# Designing a nanobody against ribonuclease VapC

The target is ribonuclease VapC.

Target sequence: MLYLLDTNSYIYLLSGTYPSLASRVAASDAGSIGMSAIVFAELAIGSANGKLPPIDVIDDILAATPLIAFDEVAARAYARVPFRRARFDRLLAAHALSIGAVVVTNNEADFADVPGLKIENWTKA

Starting nanobody, numbered sequentially rather than by an antibody scheme: QVQLVESGGALVQPGGSLRLSCAASGFTERPLLDRWYRQAPGKEREWVAGMLRVTGEPSYEDSVKGRFTISRDDARNTVYLQMNSLKPEDTAVYYCNVLTRRSYWGQGTQVTVSS

Folding the sequences together gives this model.
Amino acid sequence: MLYLLDTNSYIYLLSGTYPSLASRVAASDAGSIGMSAIVFAELAIGSANGKLPPIDVIDDILAATPLIAFDEVAARAYARVPFRRARFDRLLAAHALSIGAVVVTNNEADFADVPGLKIENWTKA
Amino acid sequence: QVQLVESGGALVQPGGSLRLSCAASGFTERPLLDRWYRQAPGKEREWVAGMLRVTGEPSYEDSVKGRFTISRDDARNTVYLQMNSLKPEDTAVYYCNVLTRRSYWGQGTQVTVSS
């Protein structure tokens, strides 16, 4: 099973806020967690604006996890994601649908309206 | 060539303590996680503990929380597992694992907890 963590899940992982999230990541099989290019873009913008995590920490994660391109299949899937406020979460949902991945999020409500999307919350024990 | 060499496995009485070591060499990729797994006879290999390399944050399987501590000596490129309050259920071959884009395994060290 392939997993795409949302942006906040990376922030929580790196801050140590949720031990259960850290445990699930630590127990994961090699290659089972990917970083969406959409999530990388959001983290990179944050870093460029002086927010944590810094870009060099993000680069360390990419050294060990695949960066997954947002391609034509993902772009076509985006048209089928219900419109909400224009946010990175809409693009992440499309990306996950396009590759059959599970979105890992602490904000299930942000994704609950997306038909066929698999969602897990690794912040819960 | 990547090498992971575990040591410290022994026979110990219930309630005893052991410290396992895993000396790493030959990595050219940046690790994401240092991990310990164990495999008891007739059972599947199970995750025991892990440490996120970028933050040093440790994680533990529920049955070992409060008894086991993972730690790392960066200067020696060595990961430790301190095991306290050992129980017969902890008897297993313990494996060091390092996760990059691929998973690297040591050969294992036997821990036996018996009266």

All structures and binding outcomes here are computed, and none is an experimental measurement.

## CDR2 and CDR3 at the target surface

What is the expected affinity change with arginine in place of Gly50, asparagine in place of Thr55 and glutamine in place of Ser103?

Prediction: A decrease relative to the template, the best binder so far and the basis for each candidate. In the template, Gly50 and Ser103 only graze target Ala26 and Ala30, respectively, while Thr55 rests on target Leu14. The candidate cannot be placed reliably on the target. Arginine may crowd the space at 50, but the three mutations cannot be judged separately.

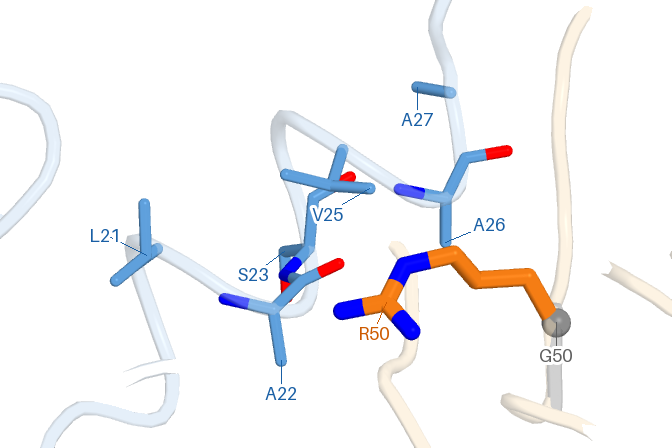
Arginine in place of Gly50, overlaid on the template's pose near target Ala22, Val25 and Ala26, with the old residue gray, the new one orange and the target blue. In every panel, a dashed line is a polar contact in that particular model; some don't hold up in repeat predictions, and the text doesn't count them.

Does tryptophan in place of Leu99 give the target a stronger partner than the template?

Prediction: No, a weaker one. Leu99, in CDR3, lies against target Ala30, and with tryptophan no dependable binding pose emerges. The larger ring may be hard to accommodate in this version of the loop.

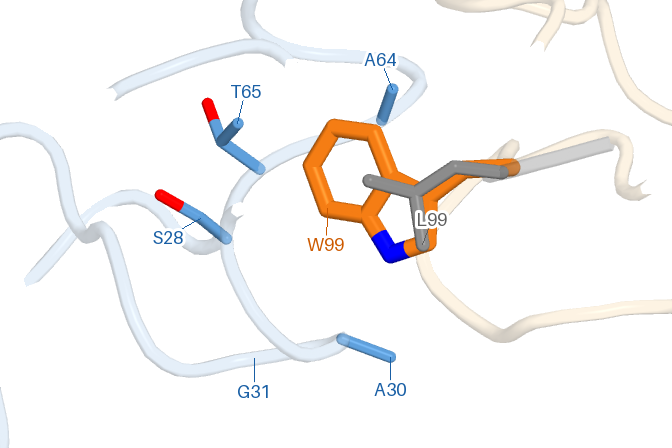
Tryptophan in place of Leu99, overlaid on the template's pose near target Ser28, Ala30 and Ala64.

## The target helix around Asp60 and Ala64

Suppose glutamine stands in place of Leu32. Does the nanobody become a poorer binder?

Prediction: Yes, a poorer one. Leu32, in CDR1, makes a nonpolar contact with target Ala64, whereas the candidate's pose is uncertain. A polar amide is probably a poor partner for alanine's methyl group.

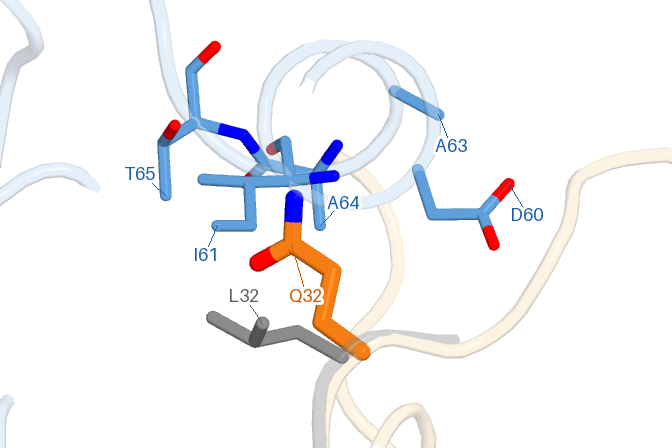
Glutamine in place of Leu32, overlaid on the template's pose near target Ile61 and Ala64.

Could methionine in place of Arg101 weaken the interaction?

Prediction: Yes, it likely weakens it. Arg101, in CDR3, hydrogen-bonds to the backbone of target Leu62 and lies across Ala63 and Ala64. The candidate has no reliable pose. Methionine offers a long nonpolar chain but no side-chain hydrogen-bond donor, which may explain the loss.

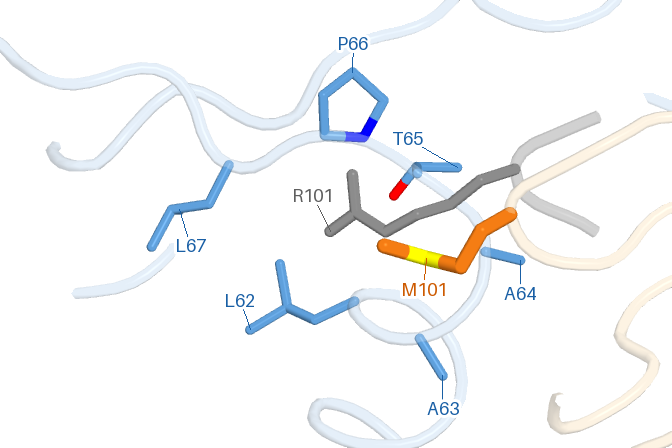
Methionine in place of Arg101, overlaid on the template's pose near target Leu62, Ala63 and Ala64.

How is affinity expected to change with lysine in place of Arg30?

Prediction: It increases, and this candidate becomes the template. In CDR1, both arginine and lysine lie against target Asp60 and form a salt bridge with it. A positive charge suits this acidic neighbor, but the unchanged contacts do not explain lysine's advantage.

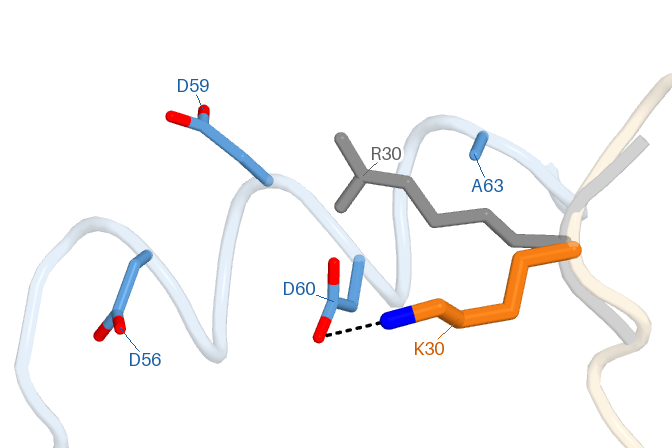
Lysine in place of Arg30, with target Asp56, Asp59 and Asp60.

## Around target Ala26 and Leu14

Does phenylalanine in place of Leu33 give the target a stronger partner?

Prediction: Yes, a stronger partner, so Phe33 joins Lys30 in the template. Leucine at this CDR1 position meets target Ala26, while phenylalanine covers both Val25 and Ala26. The broader nonpolar contact appears to outweigh the loss of a hydrogen bond from framework Trp47 to the backbone of target Ala26.

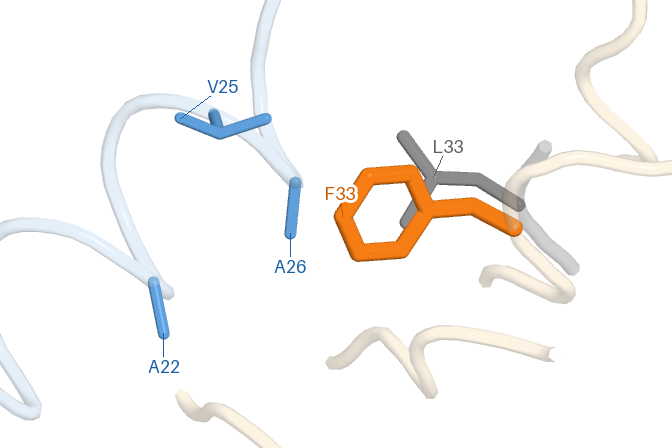
Phenylalanine in place of Leu33, with target Ala22, Val25 and Ala26.

Suppose arginine stands in place of Thr55. Does binding suffer?

Prediction: Yes, this is a far poorer binder, and the template stays. Thr55, in CDR2, nestles against target Leu14, but the arginine candidate finds no convincing pose. A long, charged side chain probably fits badly beside that leucine.

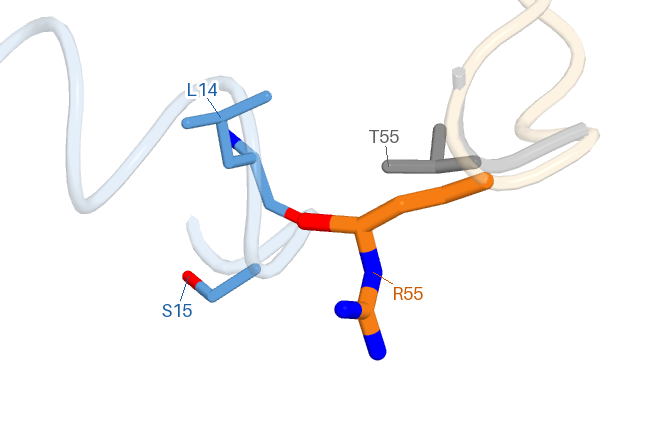
Arginine in place of Thr55, with target Leu14 and Ser15.

Could valine in place of Thr55 weaken the interaction?

Prediction: Unlikely; it should stay similar, and Thr55 is kept. Valine only brushes target Leu14, while the binder's Val54 gains a contact with target Val57. Valine has nearly threonine's shape, suggesting that compact size matters more here than the hydroxyl group.

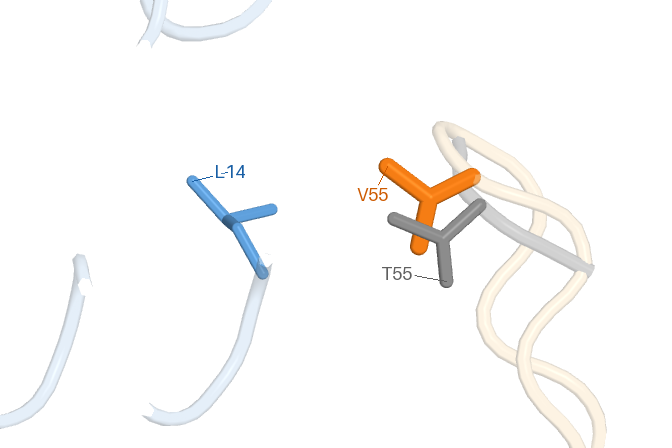
Valine in place of Thr55, with target Leu14.

## CDR3 and the target loop around Ala30

What is the expected affinity change with tryptophan in place of Leu99, leucine in place of Thr100 and aspartate in place of Ser103?

Prediction: An increase, and all three mutations enter the template. Where Leu99 meets only target Ala30, Trp99 contacts Val25, Ser28, Ala30 and Ile33 and hydrogen-bonds to the backbone of Ala64. Leu100 settles onto target Ala64, which threonine only grazes. Asp103 turns a faint contact with target Ala30 into close packing and a backbone hydrogen bond, despite the like charge of target Asp29 nearby.

Elsewhere, the binder's Trp47 regains its hydrogen bond and Arg101 adds a backbone-to-backbone bond with target Ala64. Its Leu32, Glu57 and Ser59 lose contacts with target Ala64, Gly16 and Ala22, respectively. Tryptophan alone is unfavorable in the starting binder, so its value seems to depend on the surrounding residues; no single mutation can take the credit.

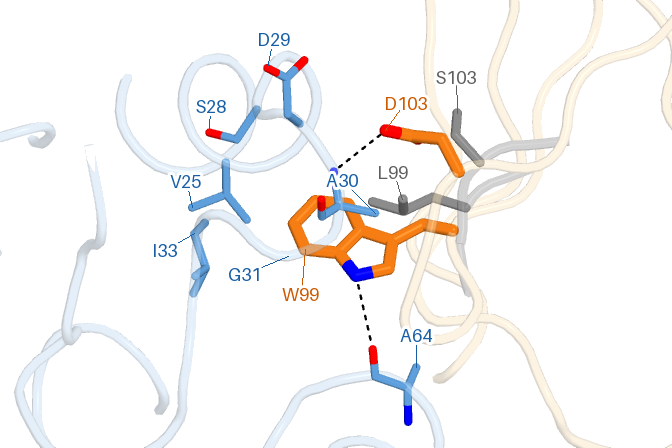
Tryptophan in place of Leu99 and aspartate in place of Ser103, with target Val25, Ser28, Asp29, Ala30, Ile33 and Ala64.

## CDR2 beside target Leu13 and Leu14

Do proline in place of Val54, valine in place of Thr55 and valine in place of Glu57 give the target a stronger partner?

Prediction: No, an equivalent one, so the template stays. Pro54 keeps valine's contact with target Asp60 but loses target Val57. Val55 rests on target Leu14 as threonine does, and the binder's new Val57 skims that leucine, where glutamate has no steady contact. The binder's Leu52 and Ser59 gain contacts with target Leu14 and Ala22, while Arg101 loses its bond to target Leu62. These shifts may roughly cancel.

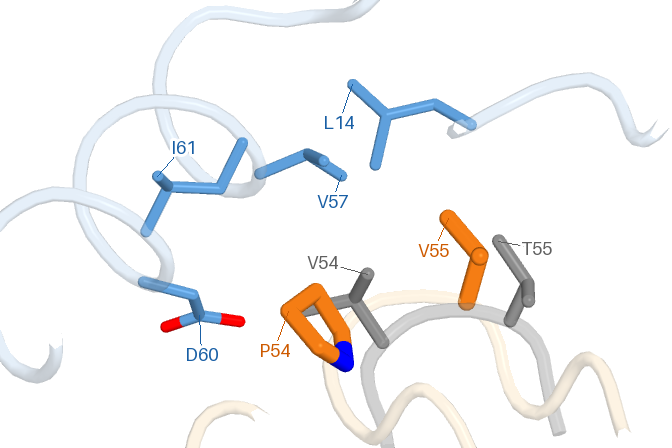
Proline in place of Val54 and valine in place of Thr55, with target Leu14, Val57, Asp60 and Ile61.

Suppose the only mutation is valine in place of Glu57. Does the nanobody become a poorer binder?

Prediction: No, it is about as good as before, and Glu57 stays. Neither side chain touches the target consistently, which probably explains the tolerance. The binder's Leu100 also slips off target Ala64 without an evident cost.

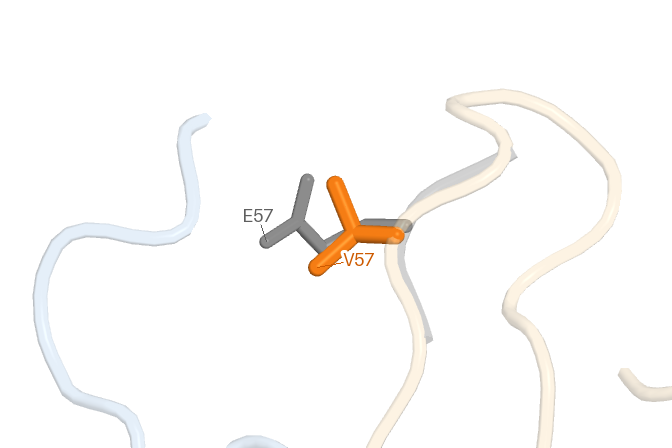
Valine in place of Glu57, with no target residue close enough to draw.

Could valine in place of Thr55, by itself, weaken the current template's interaction?

Prediction: Unlikely; it should again stay similar, and threonine remains. The contact with target Leu14 becomes faint, and the binder's Arg101 loses its hydrogen bond to target Leu62. Position 55 appears to accept either small, branched residue.

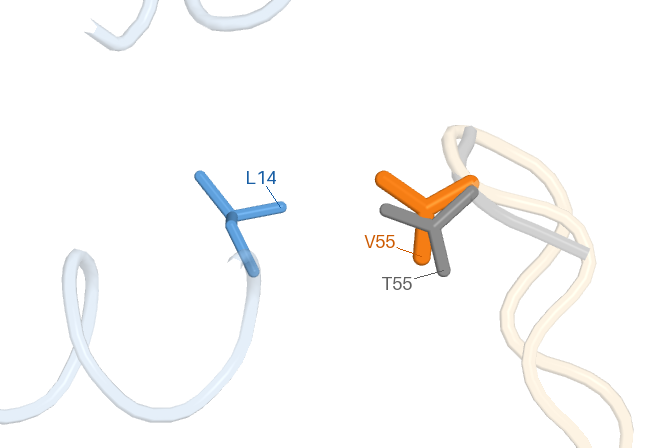
Valine in place of Thr55, beside target Leu14.

How is affinity expected to change with lysine in place of Leu52?

Prediction: A large decrease. Leu52 forms a hydrophobic contact with target Leu13, whereas the candidate cannot be positioned with confidence. Bringing a charge onto this nonpolar patch probably costs hydration that leucine cannot repay.

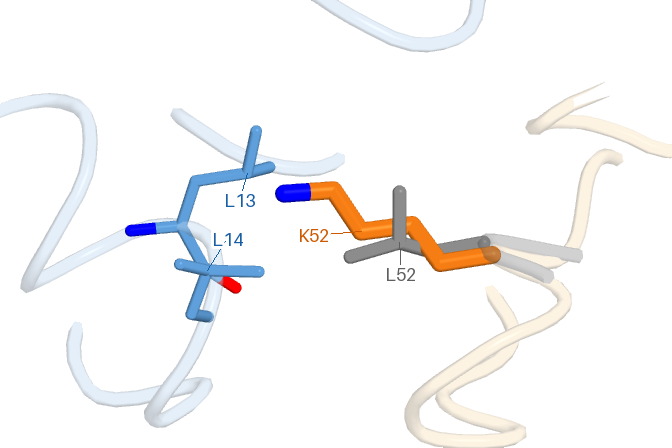
Lysine in place of Leu52, overlaid on the template's pose near target Leu13 and Leu14.

## Contacts across the three loops

Do glutamine in place of Arg35, isoleucine in place of Val54 and serine in place of Asp103 give the target a stronger partner?

Prediction: No, a much weaker one, with no trustworthy pose. In the template, Arg35 hydrogen-bonds to the backbone of target Ala26 and Ser28, Val54 meets target Val57 and Asp60, and Asp103 bonds to the backbone of target Ala30. Shorter side chains at 35 and 103 may lose those bonds, though the individual effects are unresolved.

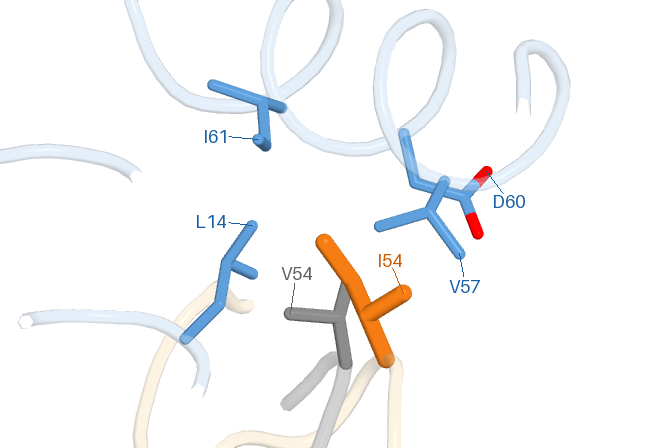
Isoleucine in place of Val54, with target Leu14, Val57, Asp60 and Ile61.

Suppose the binder has aspartate in place of Leu32, tryptophan in place of Phe33 and glutamate in place of Asp103. Does binding suffer?

Prediction: Yes, it becomes far poorer, and the pose is uncertain. In the template, Leu32 now lies against target Ile61, Phe33 covers target Val25 and Ala26, and Asp103 holds target Ala30. A charge beside isoleucine, a bulkier ring or a longer acid could each be responsible.

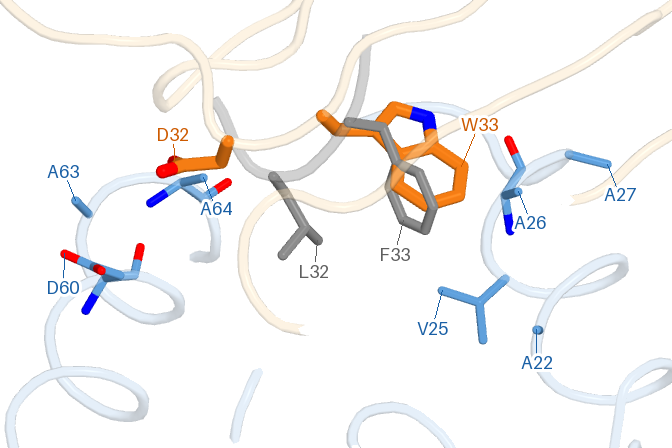
Tryptophan in place of Phe33 and aspartate in place of Leu32, overlaid on the template's pose near target Val25, Ala26, Asp60 and Ala64.

Could leucine in place of Phe33, phenylalanine in place of Leu52 and asparagine in place of Arg101 weaken the interaction?

Prediction: Yes, they likely weaken it. Leu33 keeps target Ala26 but gives up Val25, while Phe52 extends from target Leu13 to Ala22, Val25 and Ala26. Asn101 only grazes target Ala64, losing arginine's packing and its hydrogen bonds to Leu62, Ala63 and Ala64. The binder's Val54 also leaves target Asp60. The losses apparently outweigh the wider reach of Phe52, whose own effect is unknown.

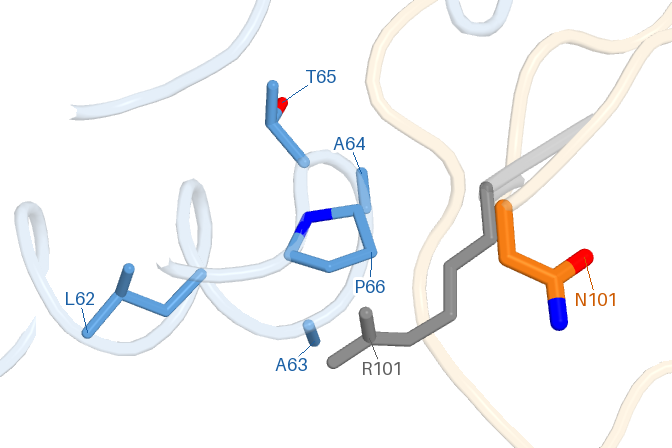
Asparagine in place of Arg101, with target residues Leu62 through Pro66.

## CDR3 between target Ala30 and Ala64

What is the expected affinity change with tyrosine in place of Arg102?

Prediction: None to speak of, and Arg102 stays. Both residues make only glancing contact with target Ala30, so this position seems peripheral. The binder's Leu100 and Arg101 lose their packing on target Ala64, and Arg101 its bond to Ala63, without an evident penalty.

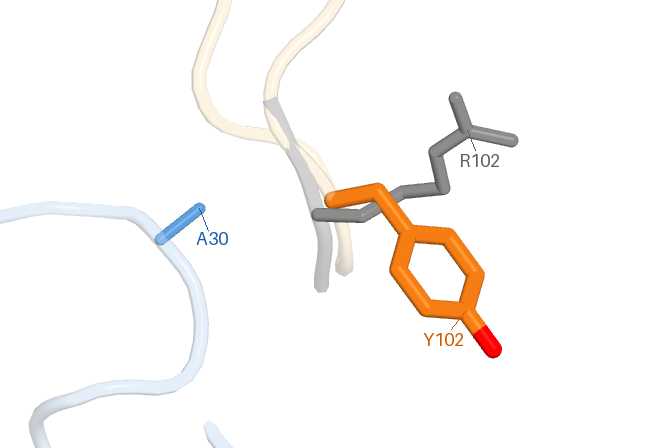
Tyrosine in place of Arg102, with target Ala30.

Do leucine in place of Lys30, leucine in place of Trp99 and valine in place of Arg101 give the target a stronger partner?

Prediction: No, a weaker one. Leu30 still touches target Asp60 but cannot form a salt bridge. Leu99 merely skims the surface that tryptophan covers and lacks its hydrogen bond. Val101 trades arginine's contacts for a backbone-to-backbone bond with target Ala63 and packing on Pro66.

Elsewhere in the binder, Leu32 regains target Ala64, Leu100 moves from target Ala64 to Ala63, and Val54 and Thr55 lose target Asp60 and Leu14. The decline plausibly reflects lost polar bonds and looser packing together.

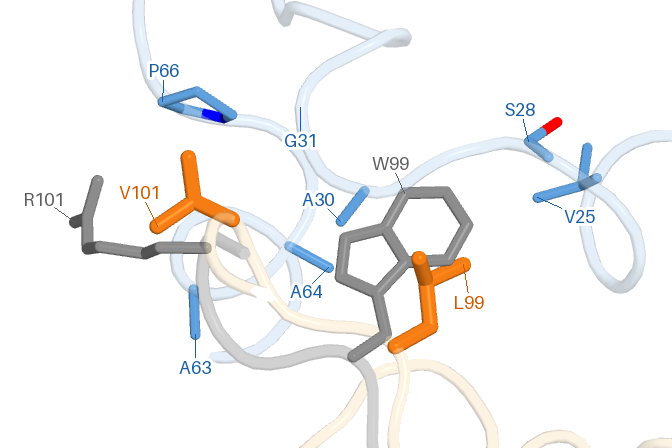
Valine in place of Arg101 and leucine in place of Trp99, with target Val25, Ser28, Ala30, Ala63, Ala64 and Pro66.

Suppose asparagine stands in place of Asp103. Does the nanobody become a poorer binder?

Prediction: Yes, a far poorer one, so Asp103 stays. Asparagine removes the like-charge pairing with target Asp29 and hydrogen-bonds to it instead, but loses both the packing and the backbone bond at target Ala30. In this template, holding Ala30 appears to matter more than relieving the repulsion.

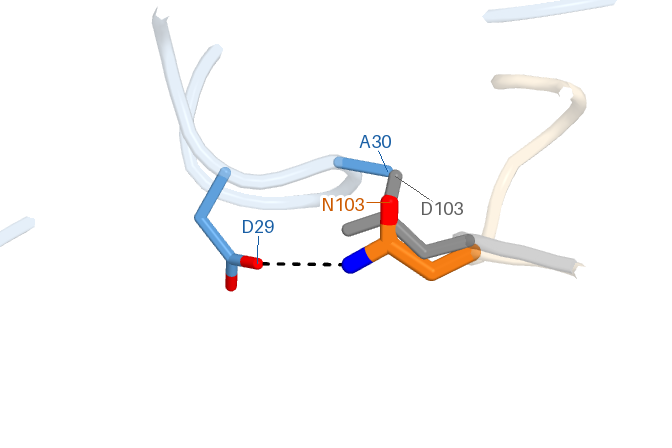
Asparagine in place of Asp103, with target Asp29 and Ala30.

## What VapC wants from a binder

The best design carries Lys30, Phe33, Trp99, Leu100 and Asp103. It is predicted to bind far better than the starting nanobody, with a confidently modelled interface.

Final sequence: QVQLVESGGALVQPGGSLRLSCAASGFTEKPLFDRWYRQAPGKEREWVAGMLRVTGEPSYEDSVKGRFTISRDDARNTVYLQMNSLKPEDTAVYYCNVWLRRDYWGQGTQVTVSS

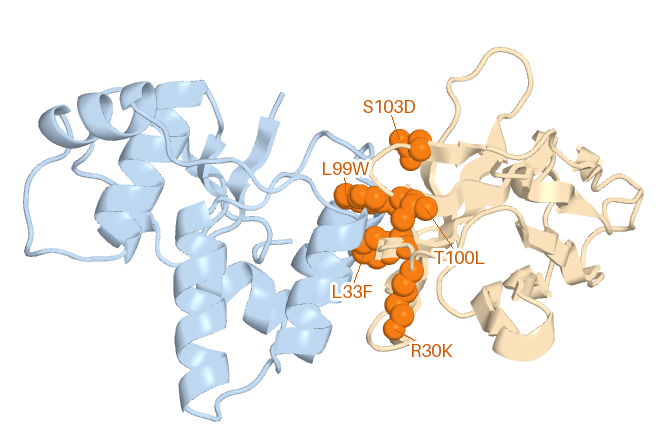
The final complex, with the target pale blue, the binder pale orange and the side chains that differ from the start shown as orange spheres.

The predictions favor nonpolar side chains over the target's nonpolar patches: Leu32 on target Ile61, Phe33 on target Val25 and Ala26, and Leu52 on target Leu13. In CDR3 they favor Trp99, Leu100 and Asp103 as a set, spanning the target's Ala30 loop and Ala64.

The favored polar contacts are a salt bridge from Lys30 to target Asp60 and hydrogen bonds to the target backbone, from Arg101 to Leu62 through Ala64 and from Asp103 to Ala30. The binder's Arg35 and Trp47 also bond to the backbone around target Ala26, though neither is tested alone.

Binder positions 57 and 102 appear tolerant, and 55 accepts threonine or valine. The predictions argue against glutamine at 32, positive charge at 52 or 55, giving up arginine at 101, and asparagine at 103.